The target was an ASCH domain-containing protein from Pseudomonadota, possibly a single domain of it: MSASTPVVEAFVAHARAALPQENIGRYKIRTYSSSRAVGDAIIGLILSGEKTGTFSLAAEFDGQPDAIPQVGDYYVITNFDGEPALLYRVTAIEQVQFTGINDEHVQVEGPAARTVAVWRKIHWDYWGAILRAQGREPSETMPVIFQRFELLFPRDR

The starting design was a 66-residue minibinder: QNKIEDNRLQLQFFVLFSEEQQKDILKEALENGMSKEEIEKYIEYAEDIGDDVEDIKEYFEELVKQ

Folding the sequences together gives this model.
């Protein structure tokens, strides 16, 4: 989990001022990709309202139980340059085996990834590469954390 | 090479991009030294999952002739 920076703190201060009823408390920071182009595409899908959830390997949080997403968590998503791009609140969490990700789950993705077949291929290859770099292998039963979120700031884009 | 790893991530997520962005990704990957064979595997995958890749395949075939 990334530590906050002055530019992120200023972004959150603007979000709090714009959304006083939300009572935005503590927040976590995340960058979606080490690729500028992929990260920008994902941020764009969230800002347009086309992407309303995300998926993480449960193994990402091994030894870091406090980092596991929970309902009510606030996230600031930063772009490739570390700039804050959006803030959302987690509204639902489910842990599901990789092969248990179904048609309903994948509807949270942008349109191109809203089939189980496409979702599985992308994530098998992506997470497989990460796991193999650690000396591990992907598994059809590997636990996945599914989350739904609501974009809070900026809104009406 | 960091540039090739960036292109590989873009190709893993290829279907998220518009056709114009896809062409830019292919050109950049080839220019950065990724093998033609590796790039072709990603195009084949997009075709297998139902994307209309005919224009993309033609673009890439012309690109490798240069």
């Amino acid at each position: 989990m990334s530590a906050s920076t002055p530019v992120v703190e200023a972004f959150v201060a603007h979000a709090r001022a714009a959304l006083p009823q939300e009572n935005i408390g503590r927040y976590k920071i995340r960058t979606y990709s080490s690729s500028r182009a992929v990260g920008d595409a994902i941020i764009g899908l969230i800002l347009s309202g086309e992407k309303t959830g995300t998926f993480s390997l449960a193994a990402e949080f091994d030894g870091q139980p406090d980092a596991i997403p929970q309902v009510g968590d606030y996230y600031v998503i930063t772009n490739f340059d570390g700039e804050p791009a959006l803030l959302y609140r987690v509204t639902a969490i489910e842990q599901v085996q990789f092969t248990g990700i179904n048609d309903e789950h994948v509807q949270v993705e942008g349109p191109a990834a809203r089939t189980v077949a496409v979702w599985r291929k992308i994530h098998w290859d992506y997470w497989g590469a990460i796991l193999r770099a650690q000396g591990r292998e992907p598994s059809e039963t590997m636990p996945v954390i599914f989350q739904r979120f609501e974009l809070l700031f900026p809104r009406d884009r | 090479q960091n540039k090739i790893e960036d292109n590989r991530l873009q190709l893993q997520f290829f279907v998220l991009f518009s056709e114009e962005q896809q062409k830019d990704i292919l050109k950049e990957a080839l220019e950065n030294g990724m093998s033609k064979e590796e790039i072709e595997k990603y195009i084949e995958y997009a075709e297998d999952i139902g994307d209309d890749v005919e224009d993309i395949k033609e673009y890439f075939e012309e690109l490798v002739k240069q």

The target site comprised a loop at Ser33 to Ser35, a largely nonpolar helical stretch from Ala37 to Leu45, a loop residue, Ala112, and a helical face bearing Val118, Lys121, Ile122, Asp125 and Tyr126. Every structure and binding outcome here was computed, and none was measured.

From the binder's first helix, Asp6 hydrogen-bonded to Ser35, Leu9 lay against Ser35 and Tyr126, and Gln10 met Ala37. The following loop supplied Phe13, Val15 and Phe17, while Tyr45 and Ile49 in the third helix rested on Lys121 and Val118, respectively. Each round mutated the incumbent, the best design so far.

## Round 1

The prediction for E5Q with Q10L was that binding went down. The binder's Glu5 had no steady partner, whereas Gln10 had leaned on the target's Ala37. Leucine might seem a natural neighbour for alanine, but the variant could not be placed reliably, leaving the loss unexplained.

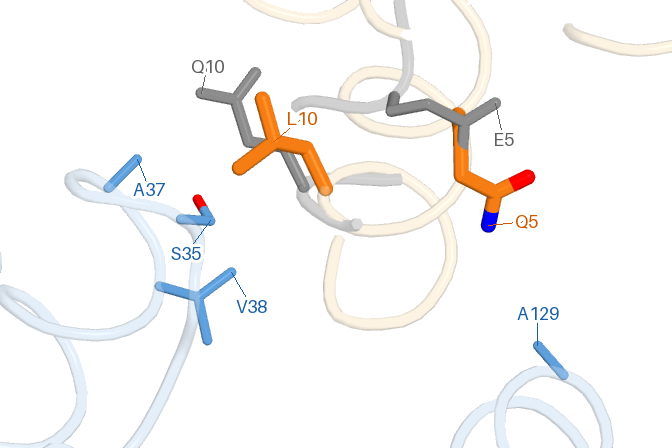
Q10L and E5Q with target Ser35, Ala37 and Val38; old side chains are gray, new ones orange and target residues blue. Each close-up shows one of several predicted models, with close polar atoms joined by dashes; the description keeps to bonds found in a majority of the models.

## Round 2

Q12K with F17L, set against the incumbent, left the predicted advantage with the incumbent. Gln12 had only grazed the target's Ile122, Asp125 and Tyr126, while Phe17 covered Ala37, Val38 and Ala41. No trustworthy complex emerged; perhaps leucine covered that nonpolar patch less well.

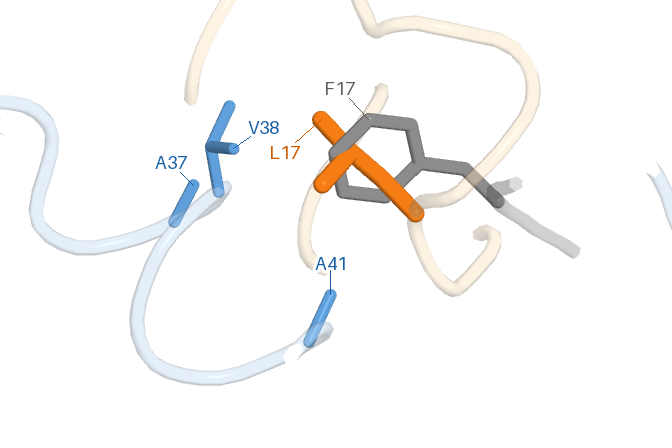
F17L with target Ala37, Val38 and Ala41.

## Round 3

Under Q10E and F13Y, modelled affinity fell. Phe13 had nestled among the target's Val38, Ile122 and Tyr126, where an added hydroxyl could be costly to bury. Glutamate also introduced charge at the position facing Ala37. With the binding mode uncertain, either could have been responsible.

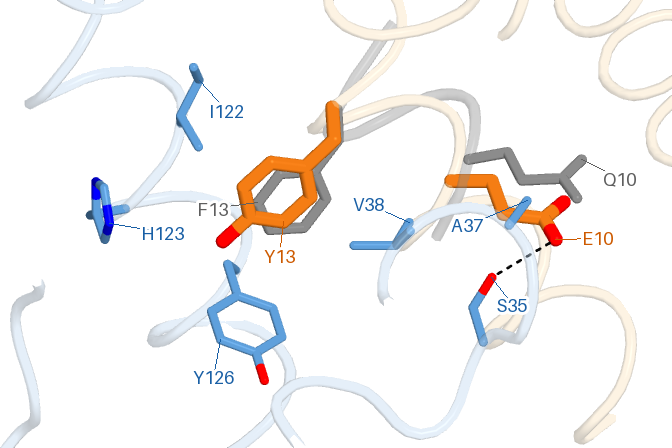
F13Y and Q10E with target Ala37, Val38, Ile122 and Tyr126.

## Round 4

For F13Y with Y45A, the computed call was weaker binding. Besides the hydroxyl at binder position 13, this removed the ring that had rested against the target's Lys121. The model found no convincing arrangement.

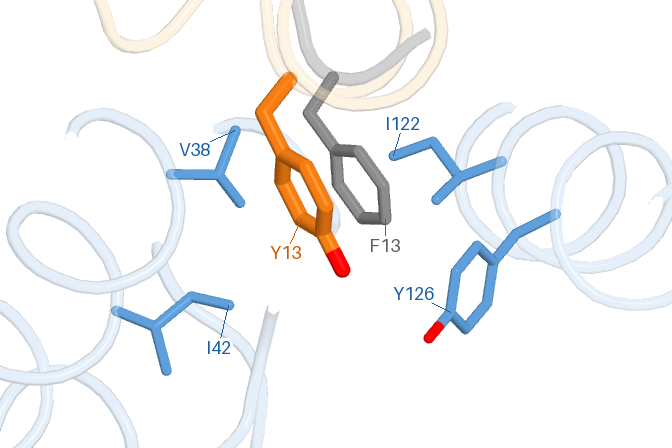
F13Y with target Val38, Ile42, Ile122 and Tyr126.

## Round 5

Between L9F with Q12S and the incumbent, the prediction favored the incumbent. Leu9 had fitted against the target's Ser35 and Tyr126, possibly leaving little room for a ring, and serine shortened a side chain already at the edge of contact. The variant's placement was unresolved.

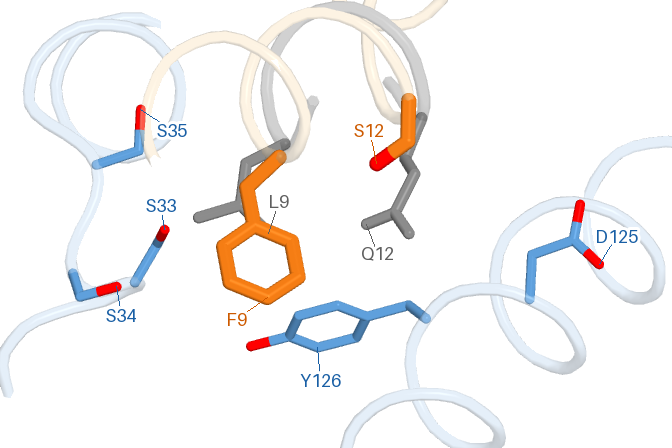
L9F and Q12S with target Ser35, Asp125 and Tyr126.

## Round 6

With Q10F and L16E, expected affinity moved downward. A bulky ring replaced the glutamine beside the target's Ala37, and a carboxylate replaced Leu16, which had just brushed Ala112. Neither seemed suited to those small side chains, though no reliable structure supported that inference.

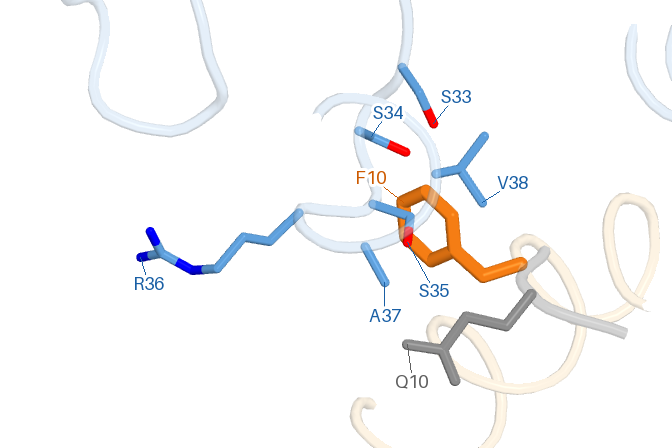
Q10F, laid onto the earlier design's pose, with target Ser35, Arg36, Ala37 and Val38.

## Round 7

The call for Q10L, F13Y and Y45W was a drop in predicted binding. Tryptophan kept an aromatic ring at the position facing the target's Lys121, but came with two mutations from earlier losing variants. The docking was too uncertain to judge it separately.

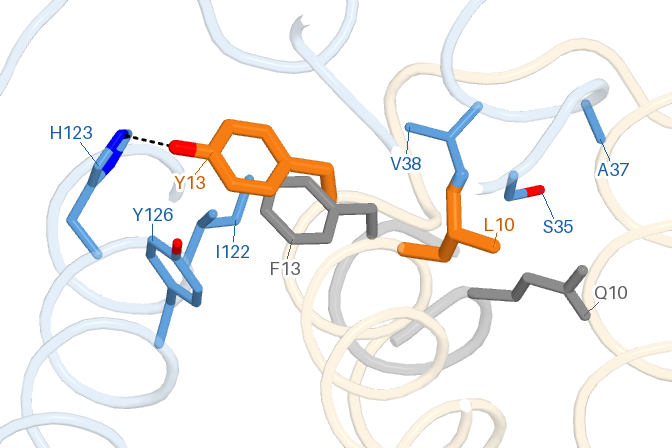
F13Y and Q10L with target Ala37, Val38, Ile122 and Tyr126.

## Round 8

Q10E, F13Y and F17A together lost to the incumbent on modelled binding. This was round 3's pair plus removal of the ring covering the target's Ala37, Val38 and Ala41. Again the binder found no definite seat.

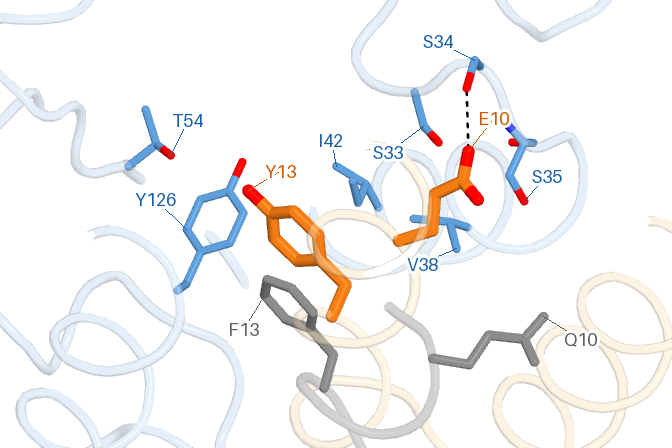
F13Y and Q10E with target Ser35, Val38, Ile42 and Tyr126.

## Round 9

Under L9G, Q10F and Y45D, computed affinity declined. Glycine removed the side chain touching the target's Ser35 and Tyr126 and may have loosened the binder's first helix. Aspartate might have paired with Lys121 or been repelled by Asp125, but no dependable geometry emerged. The starting design remained the incumbent.

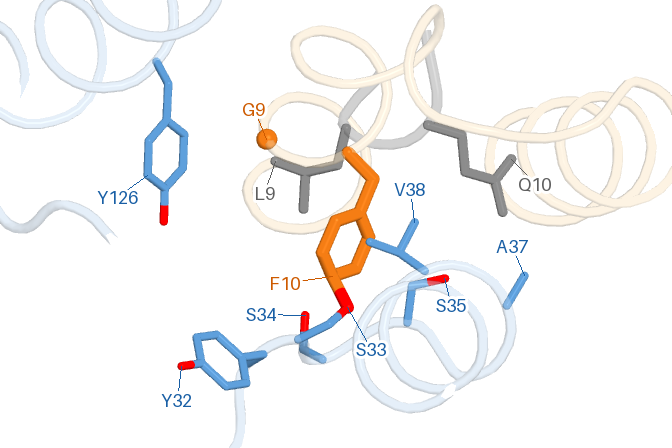
Q10F and L9G with target Ser35, Ala37, Val38 and Tyr126.

## Round 10

For Q12I with V15G, predicted binding was sharply up. Where Gln12 had only skimmed the target's Ile122, Asp125 and Tyr126, isoleucine sat firmly against them. Gly15 gave up most of valine's contact with Ala112, while the binder's Leu16 settled onto Ala41.

A nonpolar residue plausibly suited this surface better than glutamine, lysine or serine, and glycine may have let the loop adjust. Their contributions could not be separated, and both were carried forward.

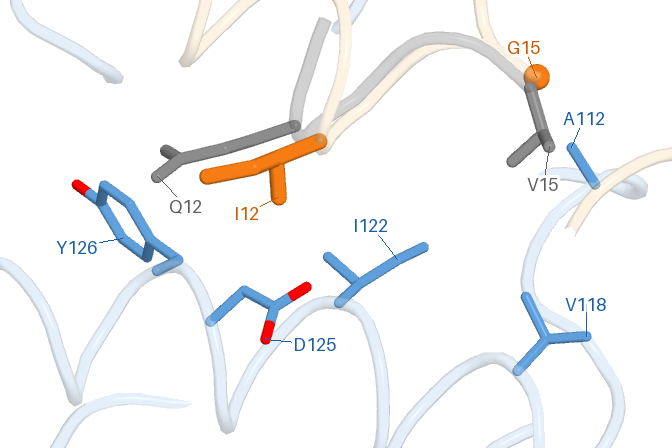
Q12I and V15G with target Ala112, Ile122, Asp125 and Tyr126.

## Round 11

D6S with L16P, compared with the new incumbent, was at a large predicted disadvantage. The mutations replaced the aspartate bonded to the target's Ser35 and the leucine now touching Ala41. Proline may also have distorted the loop, and the binding mode became uncertain.

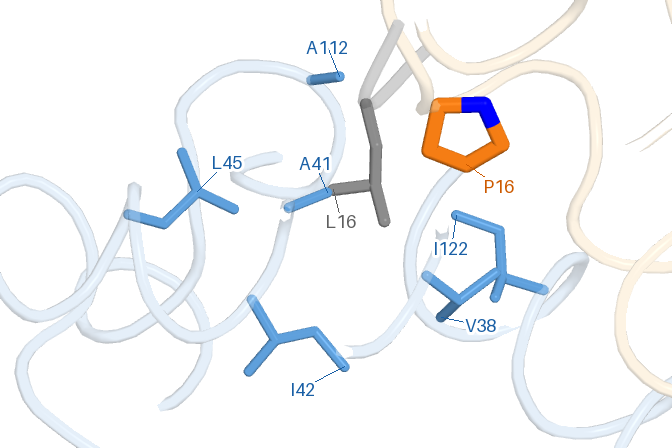
L16P with target Val38, Ala41, Ile42 and Leu45.

## Round 12

Under Q1M, I12L and Y45R, modelled affinity moved upward. Met1 reached the target's Ser34, where glutamine had no steady contact. Leu12 kept Asp125 and Tyr126 but let go of Ile122. Arg45 lay along Lys121, as tyrosine had, and added a salt bridge to Asp125, which may have offset the nearby like charge. The binder's Ile49 also gained contact with Lys121. All three mutations entered the incumbent, with the credit undivided.

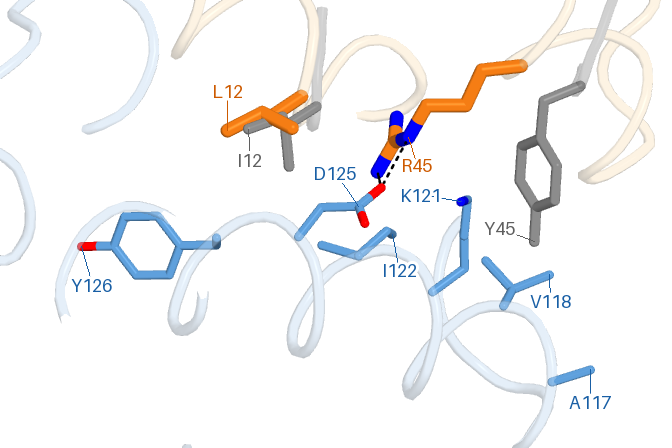
I12L and Y45R with target Lys121, Ile122, Asp125 and Tyr126.

## Round 13

The computed call for D6S with L16A was much weaker binding, and no clear complex formed in the model. Alanine lacks proline's backbone constraint, so distortion alone seemed an unlikely explanation for both this and round 11. Losing the aspartate at the target's Ser35, the leucine at Ala41, or both, fitted better.

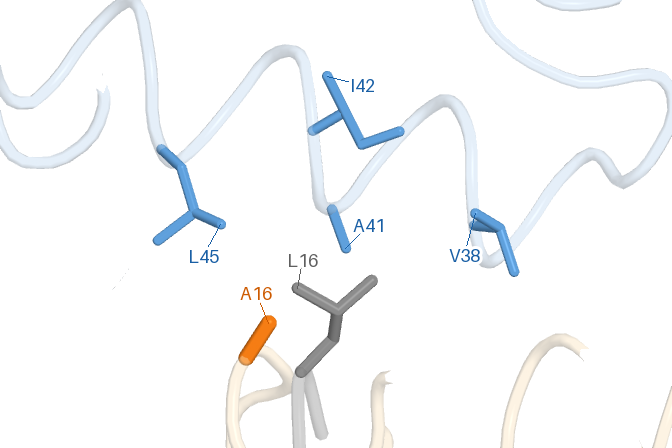
L16A with target Val38, Ala41, Ile42 and Leu45.

## Round 14

M1S with R45K versus the incumbent gave the incumbent a wide predicted lead. Ser1 lost methionine's contact with the target's Ser34. Lys45 kept the salt bridge to Asp125 but no longer lay against Lys121. The charge pair alone was apparently insufficient; methionine's reach, arginine's broad end, or both may have mattered.

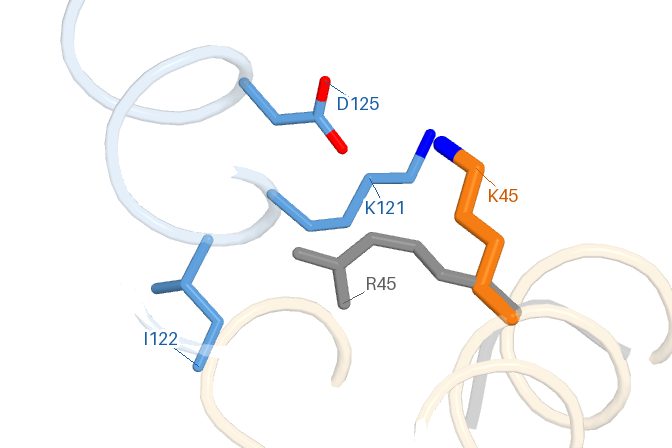
R45K with target Lys121, Ile122 and Asp125.

## Round 15

With L16I and F17Y, expected affinity fell steeply. Leu16 had touched the target's Ala41, and Phe17 by then covered Ala37 and Val38. Even these conservative changes left the binder without a credible position, suggesting that the patch was sensitive to side-chain branching, an added hydroxyl, or both.

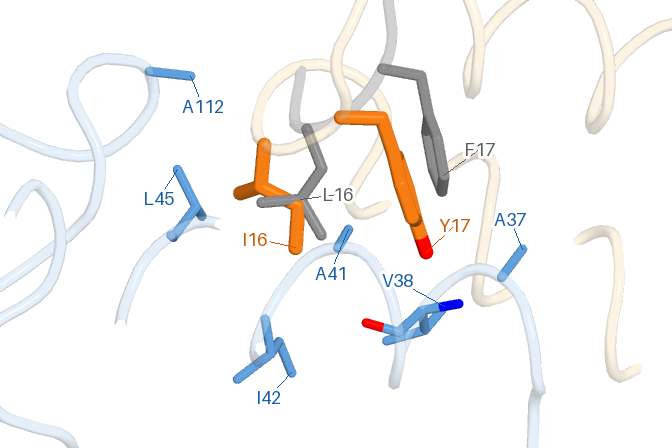
F17Y and L16I with target Ala37, Val38, Ala41 and Ile42.

## Round 16

For M1S, F13W and L16K, predicted binding was far down. Tryptophan may have overfilled the space among the target's Val38, Ile122 and Tyr126, lysine brought charge to the position facing Ala41, and serine removed methionine's reach toward Ser34. The model was too uncertain to apportion the loss.

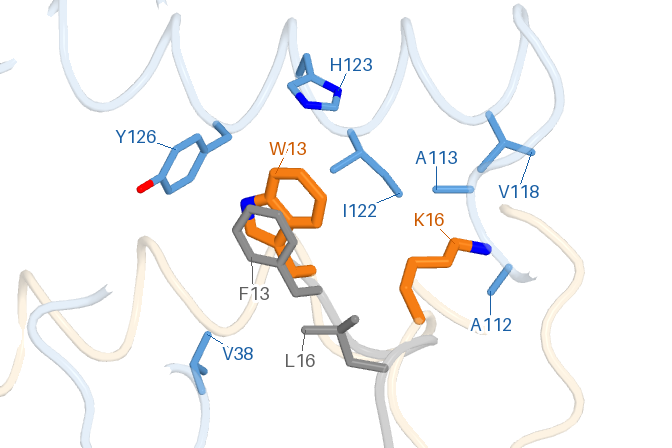
F13W and L16K with target Val38, Ala112, Ile122 and Tyr126.

## Round 17

I49L with D51Y, set against the incumbent, took the predicted advantage. Leu49 retained isoleucine's contacts with the target's Val118 and Lys121. Asp51, in a binder loop, had no steady partner, but tyrosine lay against Ala112 and hydrogen-bonded to its backbone. That new contact was the likelier source of the gain, although neither mutation was tested alone. Both were kept.

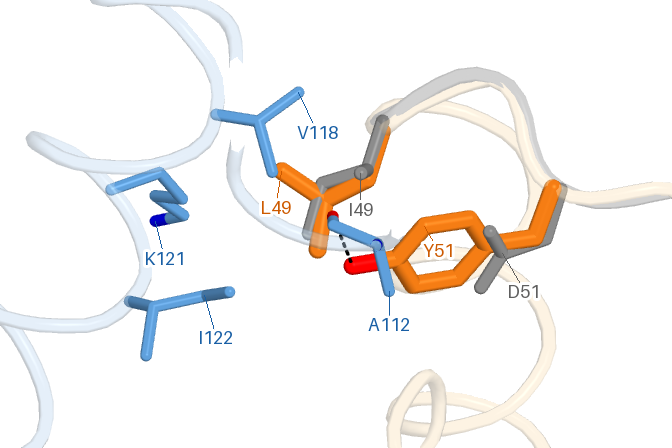
I49L and D51Y with target Ala112, Val118 and Lys121.

## Round 18

Under F13Y and L16E, computed affinity dropped heavily, and the binder could not be placed with confidence. Both mutations added polarity where nonpolar side chains had met the target, Phe13 at Val38, Ile122 and Tyr126, and Leu16 at Ala41. Burying those polar groups would probably have been costly.

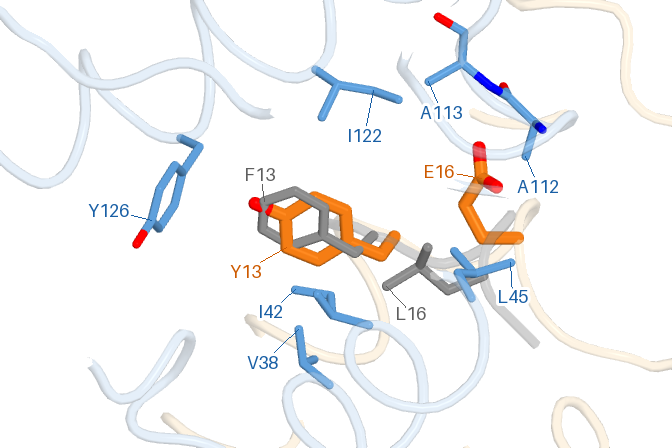
F13Y and L16E, laid onto the earlier design's pose, with target Val38, Ile42, Ile122 and Tyr126.

## What the predictions favor

The best design came from round 17 and carried Q1M, Q12L, V15G, Y45R, I49L and D51Y. It had a confidently modelled interface and was predicted to bind far better than the start.

Its sequence was: MNKIEDNRLQLLFFGLFSEEQQKDILKEALENGMSKEEIEKYIERAEDLGYDVEDIKEYFEELVKQ

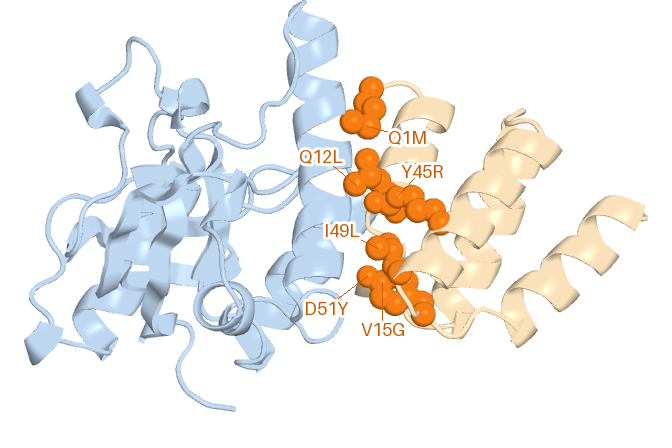
The final complex, with the target pale blue, the binder pale orange and side chains that differ from the start as orange spheres.

The predictions favor a nonpolar centre on the binder: Phe13 among the target's Val38, Ile122 and Tyr126, Leu16 on Ala41, and Phe17 over Ala37 and Val38. Beside it, they favor leucine or isoleucine at position 12 against Asp125 and Tyr126, leucine at 9, and a similar aliphatic residue at 49 against Val118 and Lys121. Glycine was accommodated at 15.

Around the rim, they favor Asp6 bonded to the target's Ser35, Gln10 beside Ala37, Met1 reaching Ser34, Arg45 paired with Asp125, and Tyr51 bonded to the Ala112 backbone.

They argue against adding hydroxyls or charge to the centre, resizing or reshaping its side chains, replacing Asp6, Leu9 or Gln10, and exchanging Met1 and Arg45 for serine and lysine. Since every mutation came with others, these preferences remain inferences from combinations.